# Substitutions in a nanobody against a DUF3331 protein

The surface this nanobody covers combines a short helix, several strands and nearby loops of a DUF3331 domain-containing protein from Caballeronia. Hydrophobic patches lie among acidic and basic side chains.

Target sequence: MGPAANGHVSITIRERLTSRTASVSWSDSQLGCFAEQVWSLGRARVEDVCSISGEHIARGDPVFRPRKMRPPAINERSVIAAHHVLDAPLAE

Starting nanobody: EVQLVESGGGLVQAGGSLRLFCAASGFTFSSATMAWLRQAPGKRREWVALIGKKGLAIYADSVKDRFTISRDNAKNTVSLQMNSLKPEDTAIYFCARLSSSEPRLWGQGTQVTVSS

A model of the two together, with the target as the first chain:
């Protein structure tokens, strides 16, 4: 992993669970990891940066983010542009 | 240079159907993620449907199971089949490329009006 903030994060789309949810593997060399976490489709509420690619995310763009949980996940504010889920290989 | 030209809009009664088309040029269409968005009077532009380069699609909750996005990479077109139309679907519909690194280009849009 690189030294930049996004260089500390590894995200893999494991599989698309439904039309609006995906199973995602997320890890951060400093914060921890989730081997499998459900991420759900939504829209960006603010301008943001995609955690996979670093691409700009505009307000209202389709994104996937970790499903809400109790207590909040360490990566609760992480987002990825939705096309990464669409273009990921499907697990079989 | 990049152009997206929408067509197929019109006036339709509630419960009816329309099919929108988007002709794209000026970029590598087969490698792009494409979208339909819409803007109703007095409202913010909202995404409606997104289709990836491999043809997988996602939809906004409000149109799921009624709208179908598709693409034809040989013709550089994206289409949106809209069934079971409701008055709240009334909007200008825009075709867009959802690229983070390229300036977004919106065509002039195509008006869809659904009468009750």
């Amino acid at each position: 992993m690189g030294p930049a903030a996004n260089g500390h994060v590894s995200i893999t789309i494991r599989e698309r669970l439904t039309s609006r949810t995906a199973s995602v593997s997320w890890s951060d060399s400093q914060l921890g990891c989730f081997a499998e976490q459900v991420w759900s489709l939504g829209r960006a509420r603010v301008e943001d940066v995609c955690s996979i690619s670093g691409e700009h995310i505009a307000r209202g763009d389709p994104v996937f983010r970790p499903r809400k949980m109790r207590p909040p996940a360490i990566n609760e504010r992480s987002v990825i542009a939705a096309h990464h889920v669409l273009d990921a290989p499907l697990a079989e | 240079e990049v152009q997206l030209v929408e067509s197929g809009g019109g006036l339709v009664q509630a419960g009816g159907s329309l099919r929108l088309f988007c002709a794209a040029s000026g970029f590598t269409f087969s490698s792009a993620t494409m979208a339909w968005l819409r803007q109703a009077p007095g409202k913010r532009r909202e995404w409606v449907a997104l289709i990836g380069k491999k043809g997988l699609a996602i939809y906004a909750d409000s149109v799921k199971d009624r709208f179908t996005i598709s693409r034809d990479n040989a013709k550089n077109t994206v289409s949106l089949q809209m069934n079971s139309l409701k008055p709240e679907d009334t909007a200008i519909y825009f075709c867009a490329r959802l690229s983070s690194s390229e300036p977004r280009l919106w065509g002039q849009g195509t008006q869809v009006t659904v009468s009750s």

Numbering is sequential along each chain rather than by an antibody scheme. All structures and binding effects here come from calculation, not experiment. Each design modifies the incumbent, the best design so far, and is compared with it.

## R104H

Predicted binding is essentially unchanged with R104H. In CDR3, arginine only grazes target A58, and histidine only grazes target E55. The starting design remains the incumbent.

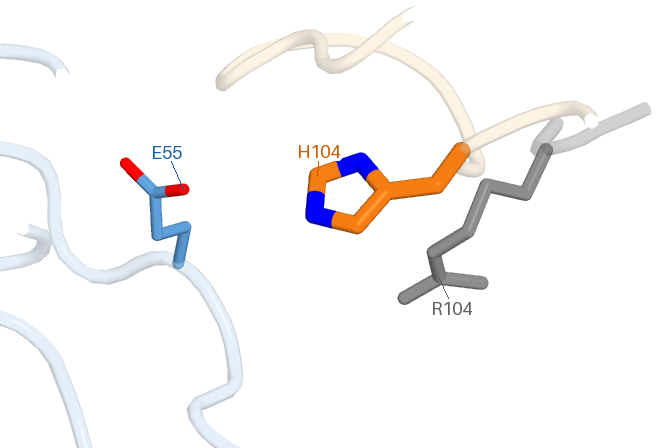
R104H near target E55, with the old binder overlaid on the new pose: old side chain gray, new one orange, target residues blue. The close-ups each come from a single predicted structure, whose polar contacts are dashed; the description keeps to bonds found in a majority of the models.

## I51V + Y59D

I51V + Y59D, both in CDR2, leaves predicted binding about level. Either side chain at 51 just brushes target L86. D59 retains tyrosine's backbone hydrogen bond to target R20 and adds a salt bridge, while binder L56 gains packing on target L90. The extra contacts bring no net gain, and the pair is dropped.

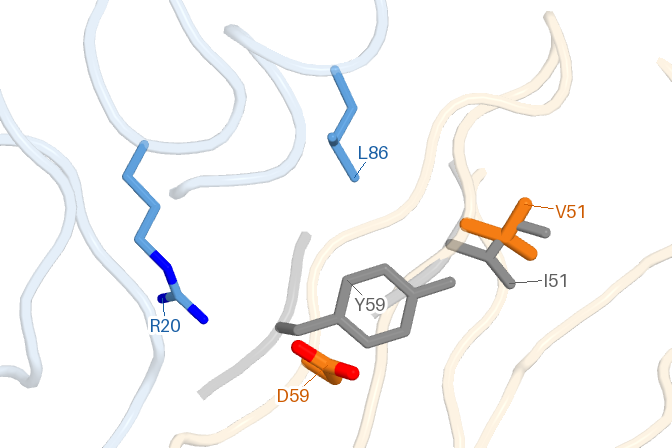
I51V + Y59D with target R20 and L86.

## G52N

G52N makes little difference to predicted binding. Glycine hardly reaches target L86 and D87, whereas asparagine packs on L86 and hydrogen-bonds to its backbone and to D87. However, binder K53 stops packing on D87 and binder Y59 loses its bond to target R20, which may cancel the benefit. Glycine stays.

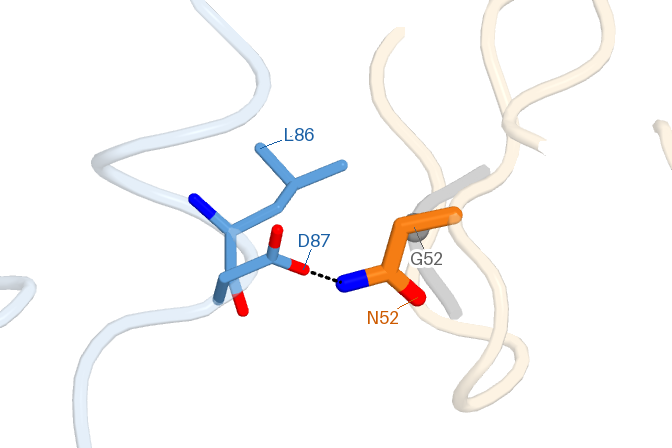
G52N with target L86 and D87.

## L98V

With L98V, predicted binding is stronger. This CDR3 leucine has no lasting target contact, but valine packs on target H83, as binder L50 now does too. The shorter side chain may let the nanobody settle against the helix, outweighing the loss of binder Y59's bond to target R20. This design becomes the incumbent.

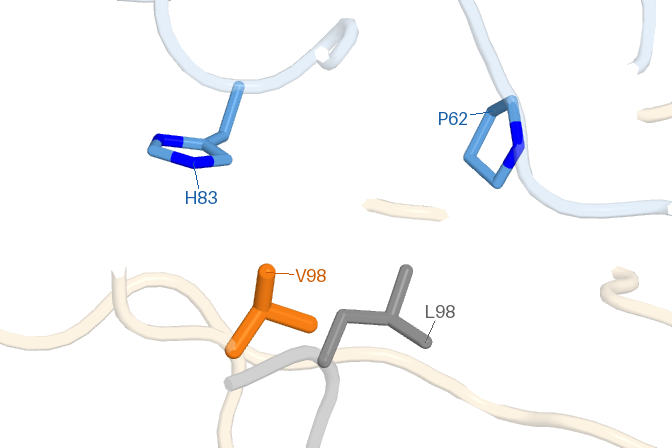
L98V with target P62 and H83.

## A57W + S100K

Predicted binding is weaker for A57W + S100K. In CDR2, W57 keeps alanine's backbone hydrogen bond to target R16 and adds packing there. In CDR3, S100 hydrogen-bonds to target E55 and H83, whereas lysine merely packs on E55. Binder K54 also loses its hold on target D87. The lost polar contacts may explain the decline, but neither substitution is isolated, and neither is kept.

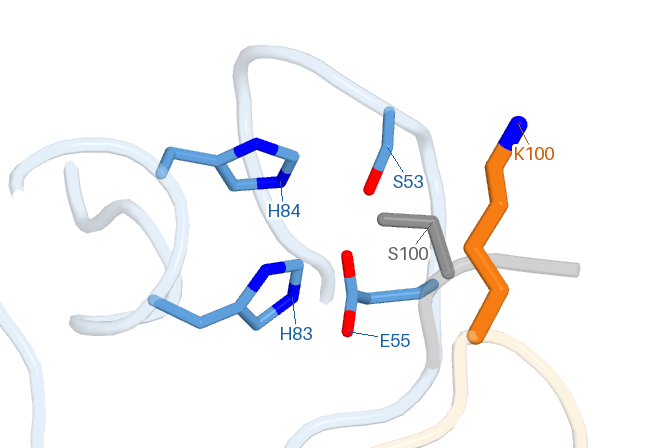
S100K with target S53, E55, H83 and H84.

## R104K

R104K holds predicted binding roughly steady. In this incumbent, R104 forms a salt bridge with target D61, which lysine preserves. Binder K54 loses its contacts with target D87 at no evident cost. Arginine is retained.

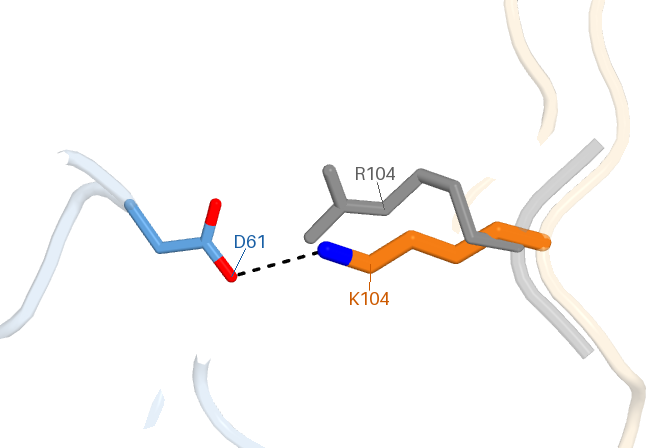
R104K with target D61.

## G52I

G52I makes predicted binding much weaker. Glycine sits just within reach of target L86, and with isoleucine the complex cannot be modelled reliably. Since asparagine is tolerated, the likely difficulty is isoleucine's branched, nonpolar shape rather than the presence of any side chain. The incumbent stands.

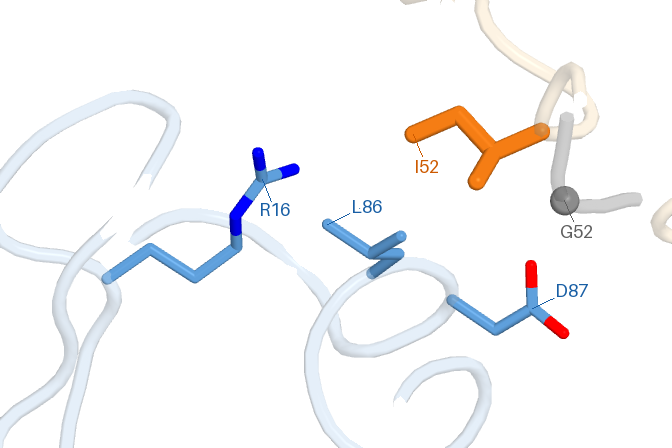
G52I with target R16, L86 and D87.

## K54Y

Predicted binding is stronger with K54Y, in CDR2. Lysine packs on target D87 and hydrogen-bonds to its backbone, while tyrosine keeps only the packing. However, binder T33 and the backbone of binder K53 both gain hydrogen bonds to D87, suggesting that the ring helps seat its neighbours around this aspartate. Although binder W47 loses packing on target L41, K54Y joins L98V in the incumbent.

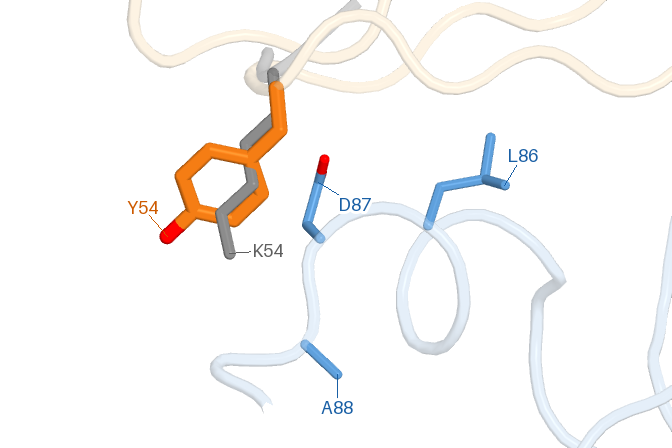
K54Y with target L86, D87 and A88.

## R104K with Y54 in place

On the new incumbent, R104K again has little effect on predicted binding. Both side chains form the salt bridge with target D61, so either positive group seems adequate. R104 stays.

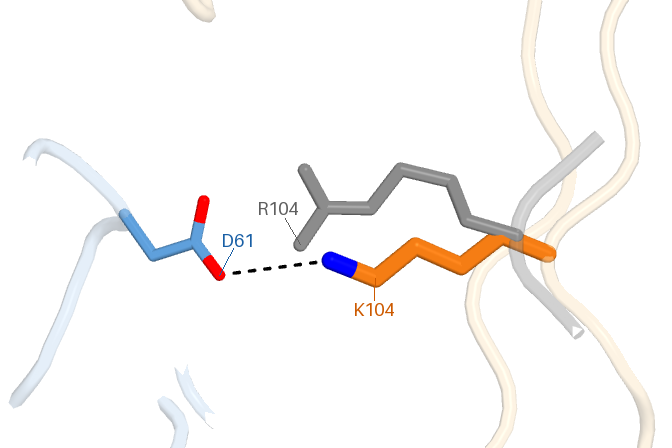
R104K beside target D61.

## K53R

For K53R, predicted binding is about the same. Arginine reproduces this CDR2 lysine's packing and backbone hydrogen bond with target D87, and it preserves the positive charge. The substitution is not adopted.

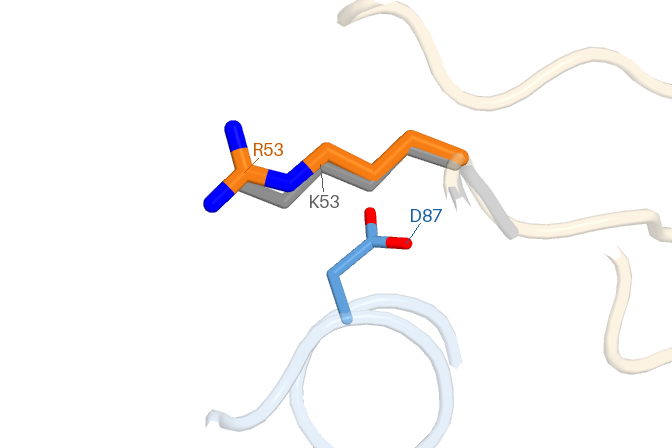
K53R with target D87.

## I51W

I51W leaves predicted binding much as it was. Like isoleucine, tryptophan only skims target L86, consistent with a position that contributes little directly. Binder Y54 gains packing on target P89, while binder T33 loses it on target H83. The incumbent is unchanged.

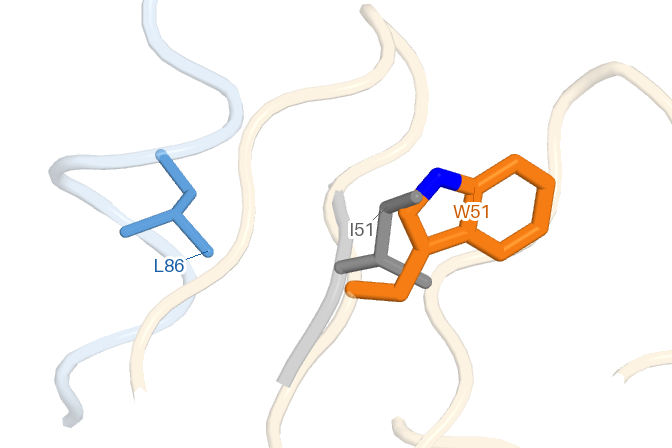
I51W with target L86.

## K53E

Predicted binding is far weaker with K53E. Lysine's packing and backbone bond with target D87 disappear, and glutamate finds no stable partner. Binder Y54 also stops packing on D87. Given that arginine is tolerated, repulsion between the acids probably pushes the loop away. K53 stays.

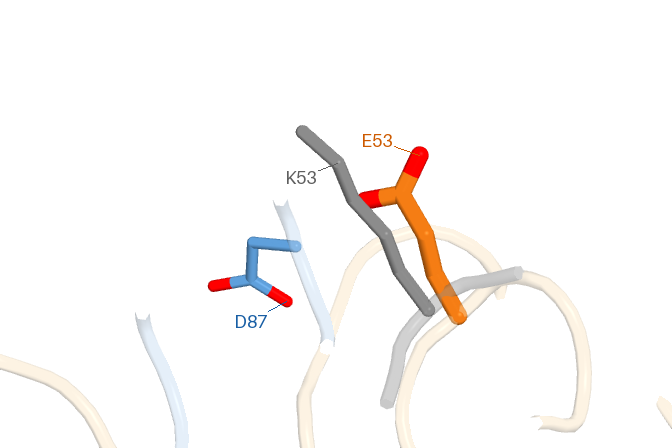
K53E with target D87.

## T33L + Y54W

T33L + Y54W gives much weaker predicted binding. In the incumbent, CDR1's T33 packs on target H83 and hydrogen-bonds to target D87, against which Y54 rests. The new design yields no dependable pose, so its contacts cannot explain the result. Added bulk or the missing threonine hydroxyl could be responsible. Both substitutions are discarded.

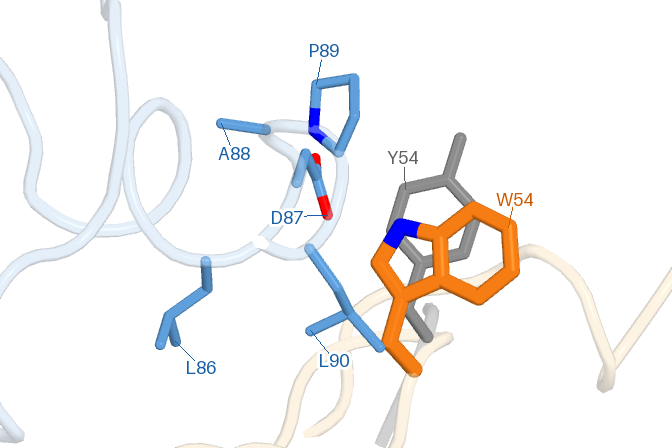
Y54W with target residues L86 through L90.

## T33V

T33V alone leaves predicted binding far weaker. Valine has nearly threonine's shape and still packs on target H83, but it lacks the hydroxyl that bonds to target D87. Binder K53 also loses its bond to D87, and binder S100 its bonds to target E55 and H83. That hydroxyl therefore appears to support a wider network, and threonine remains.

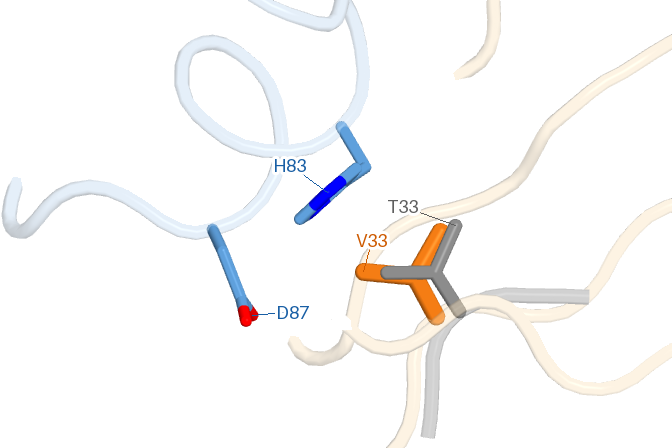
T33V with target H83 and D87.

## Y54R + S100N

With Y54R + S100N, predicted binding is much weaker. Arginine trades tyrosine's packing on target D87 for hydrogen bonds to the backbone of D87 and A88, but it brings positive charge close to target R16. Asparagine scarcely reaches target E55 and H83, to which serine bonds. Repulsion, lost bonds or both may be responsible, and the pair is set aside.

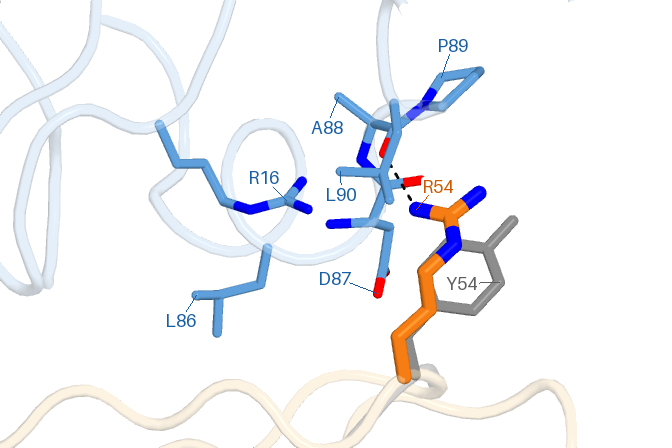
Y54R with target R16 and L86 through L90.

## A32Y + T33S

Predicted binding is stronger for A32Y + T33S, both in CDR1. Neither alanine nor tyrosine at 32 makes a persistent target contact. Serine keeps threonine's hydrogen bond to target D87 while giving up its packing on target H83, which fits the idea that the hydroxyl matters most. Binder W47 loses a backbone bond to target R43, and binder S100 a bond to H83. The contacts do not explain the gain, and neither substitution can be credited alone. Both enter the incumbent.

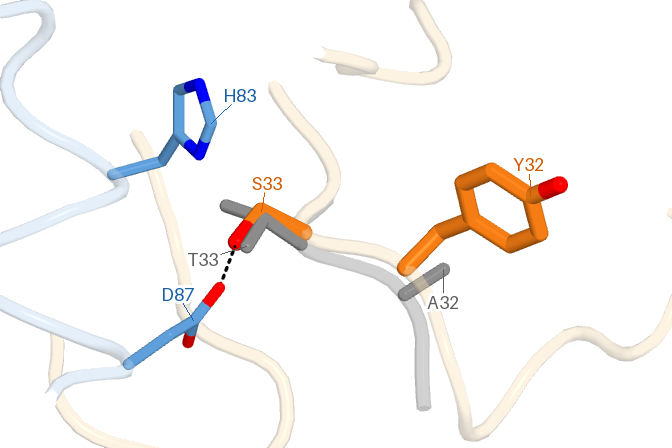
A32Y + T33S with target H83 and D87.

## S33T + Y54D

S33T + Y54D produces far weaker predicted binding. Threonine keeps the bond to target D87 and restores packing on target H83. Aspartate loses tyrosine's packing on D87 and only brushes target L86 and L90, while binder W47 stops packing on target R43. An acid near D87 is a plausible cause, though the return to threonine may contribute. The incumbent holds.

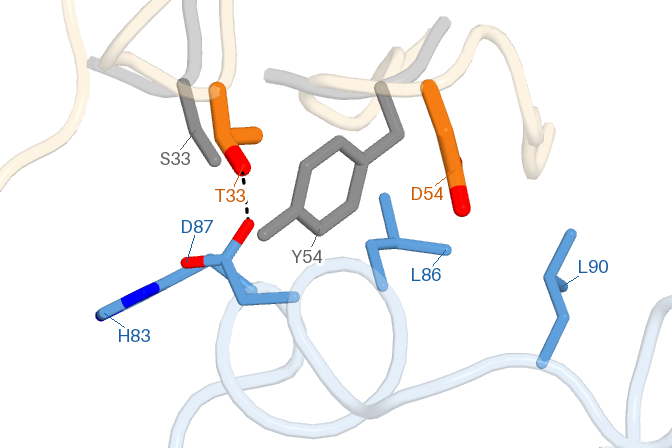
S33T + Y54D with target H83, L86, D87 and L90.

## The design with A32Y + T33S + K54Y + L98V

The best design overall carries these four substitutions. Its predicted binding is far stronger than the starting nanobody's, and the modelled interface is moderately confident.

Its sequence: EVQLVESGGGLVQAGGSLRLFCAASGFTFSSYSMAWLRQAPGKRREWVALIGKYGLAIYADSVKDRFTISRDNAKNTVSLQMNSLKPEDTAIYFCARVSSSEPRLWGQGTQVTVSS

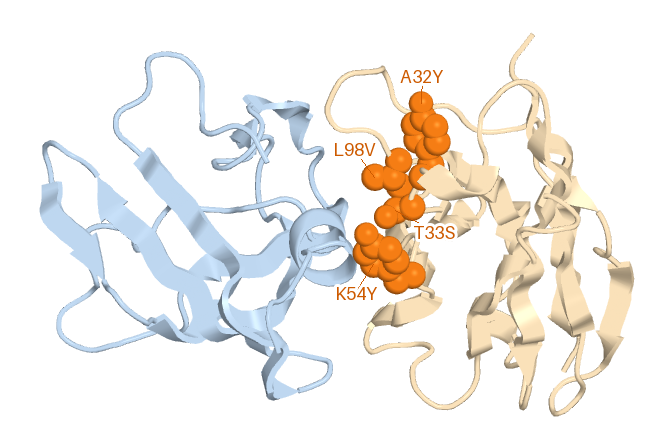
The whole final complex, with the target pale blue, the binder pale orange and side chains that differ from the start as orange spheres.

## What this target wants

The predictions favor a binder organized around target D87: a small hydroxyl-bearing side chain at binder position 33, lysine or arginine at 53, and tyrosine at 54. On the same helix, they favor valine over leucine at binder position 98, against target H83.

Supporting packing comes from binder L50 on target A82, H83 and L86, binder I58 on target L41 and L86, and binder W47 on target R43 and P62, though these positions are never varied. Binder S100 hydrogen-bonds to target E55 and H84, and both designs that replace it are predicted to bind more weakly, each with another substitution present. Salt bridges link binder E46 to target R43, binder D61 to target R20, and binder R104 to target D61, where lysine serves equally well. Binder position 51 tolerates a range of hydrophobic sizes.

The predictions argue most clearly against glutamate at binder position 53, losing the hydroxyl at 33, and isoleucine at 52. Aspartate, arginine and tryptophan at 54 are also suspect, but each appears only as part of a pair.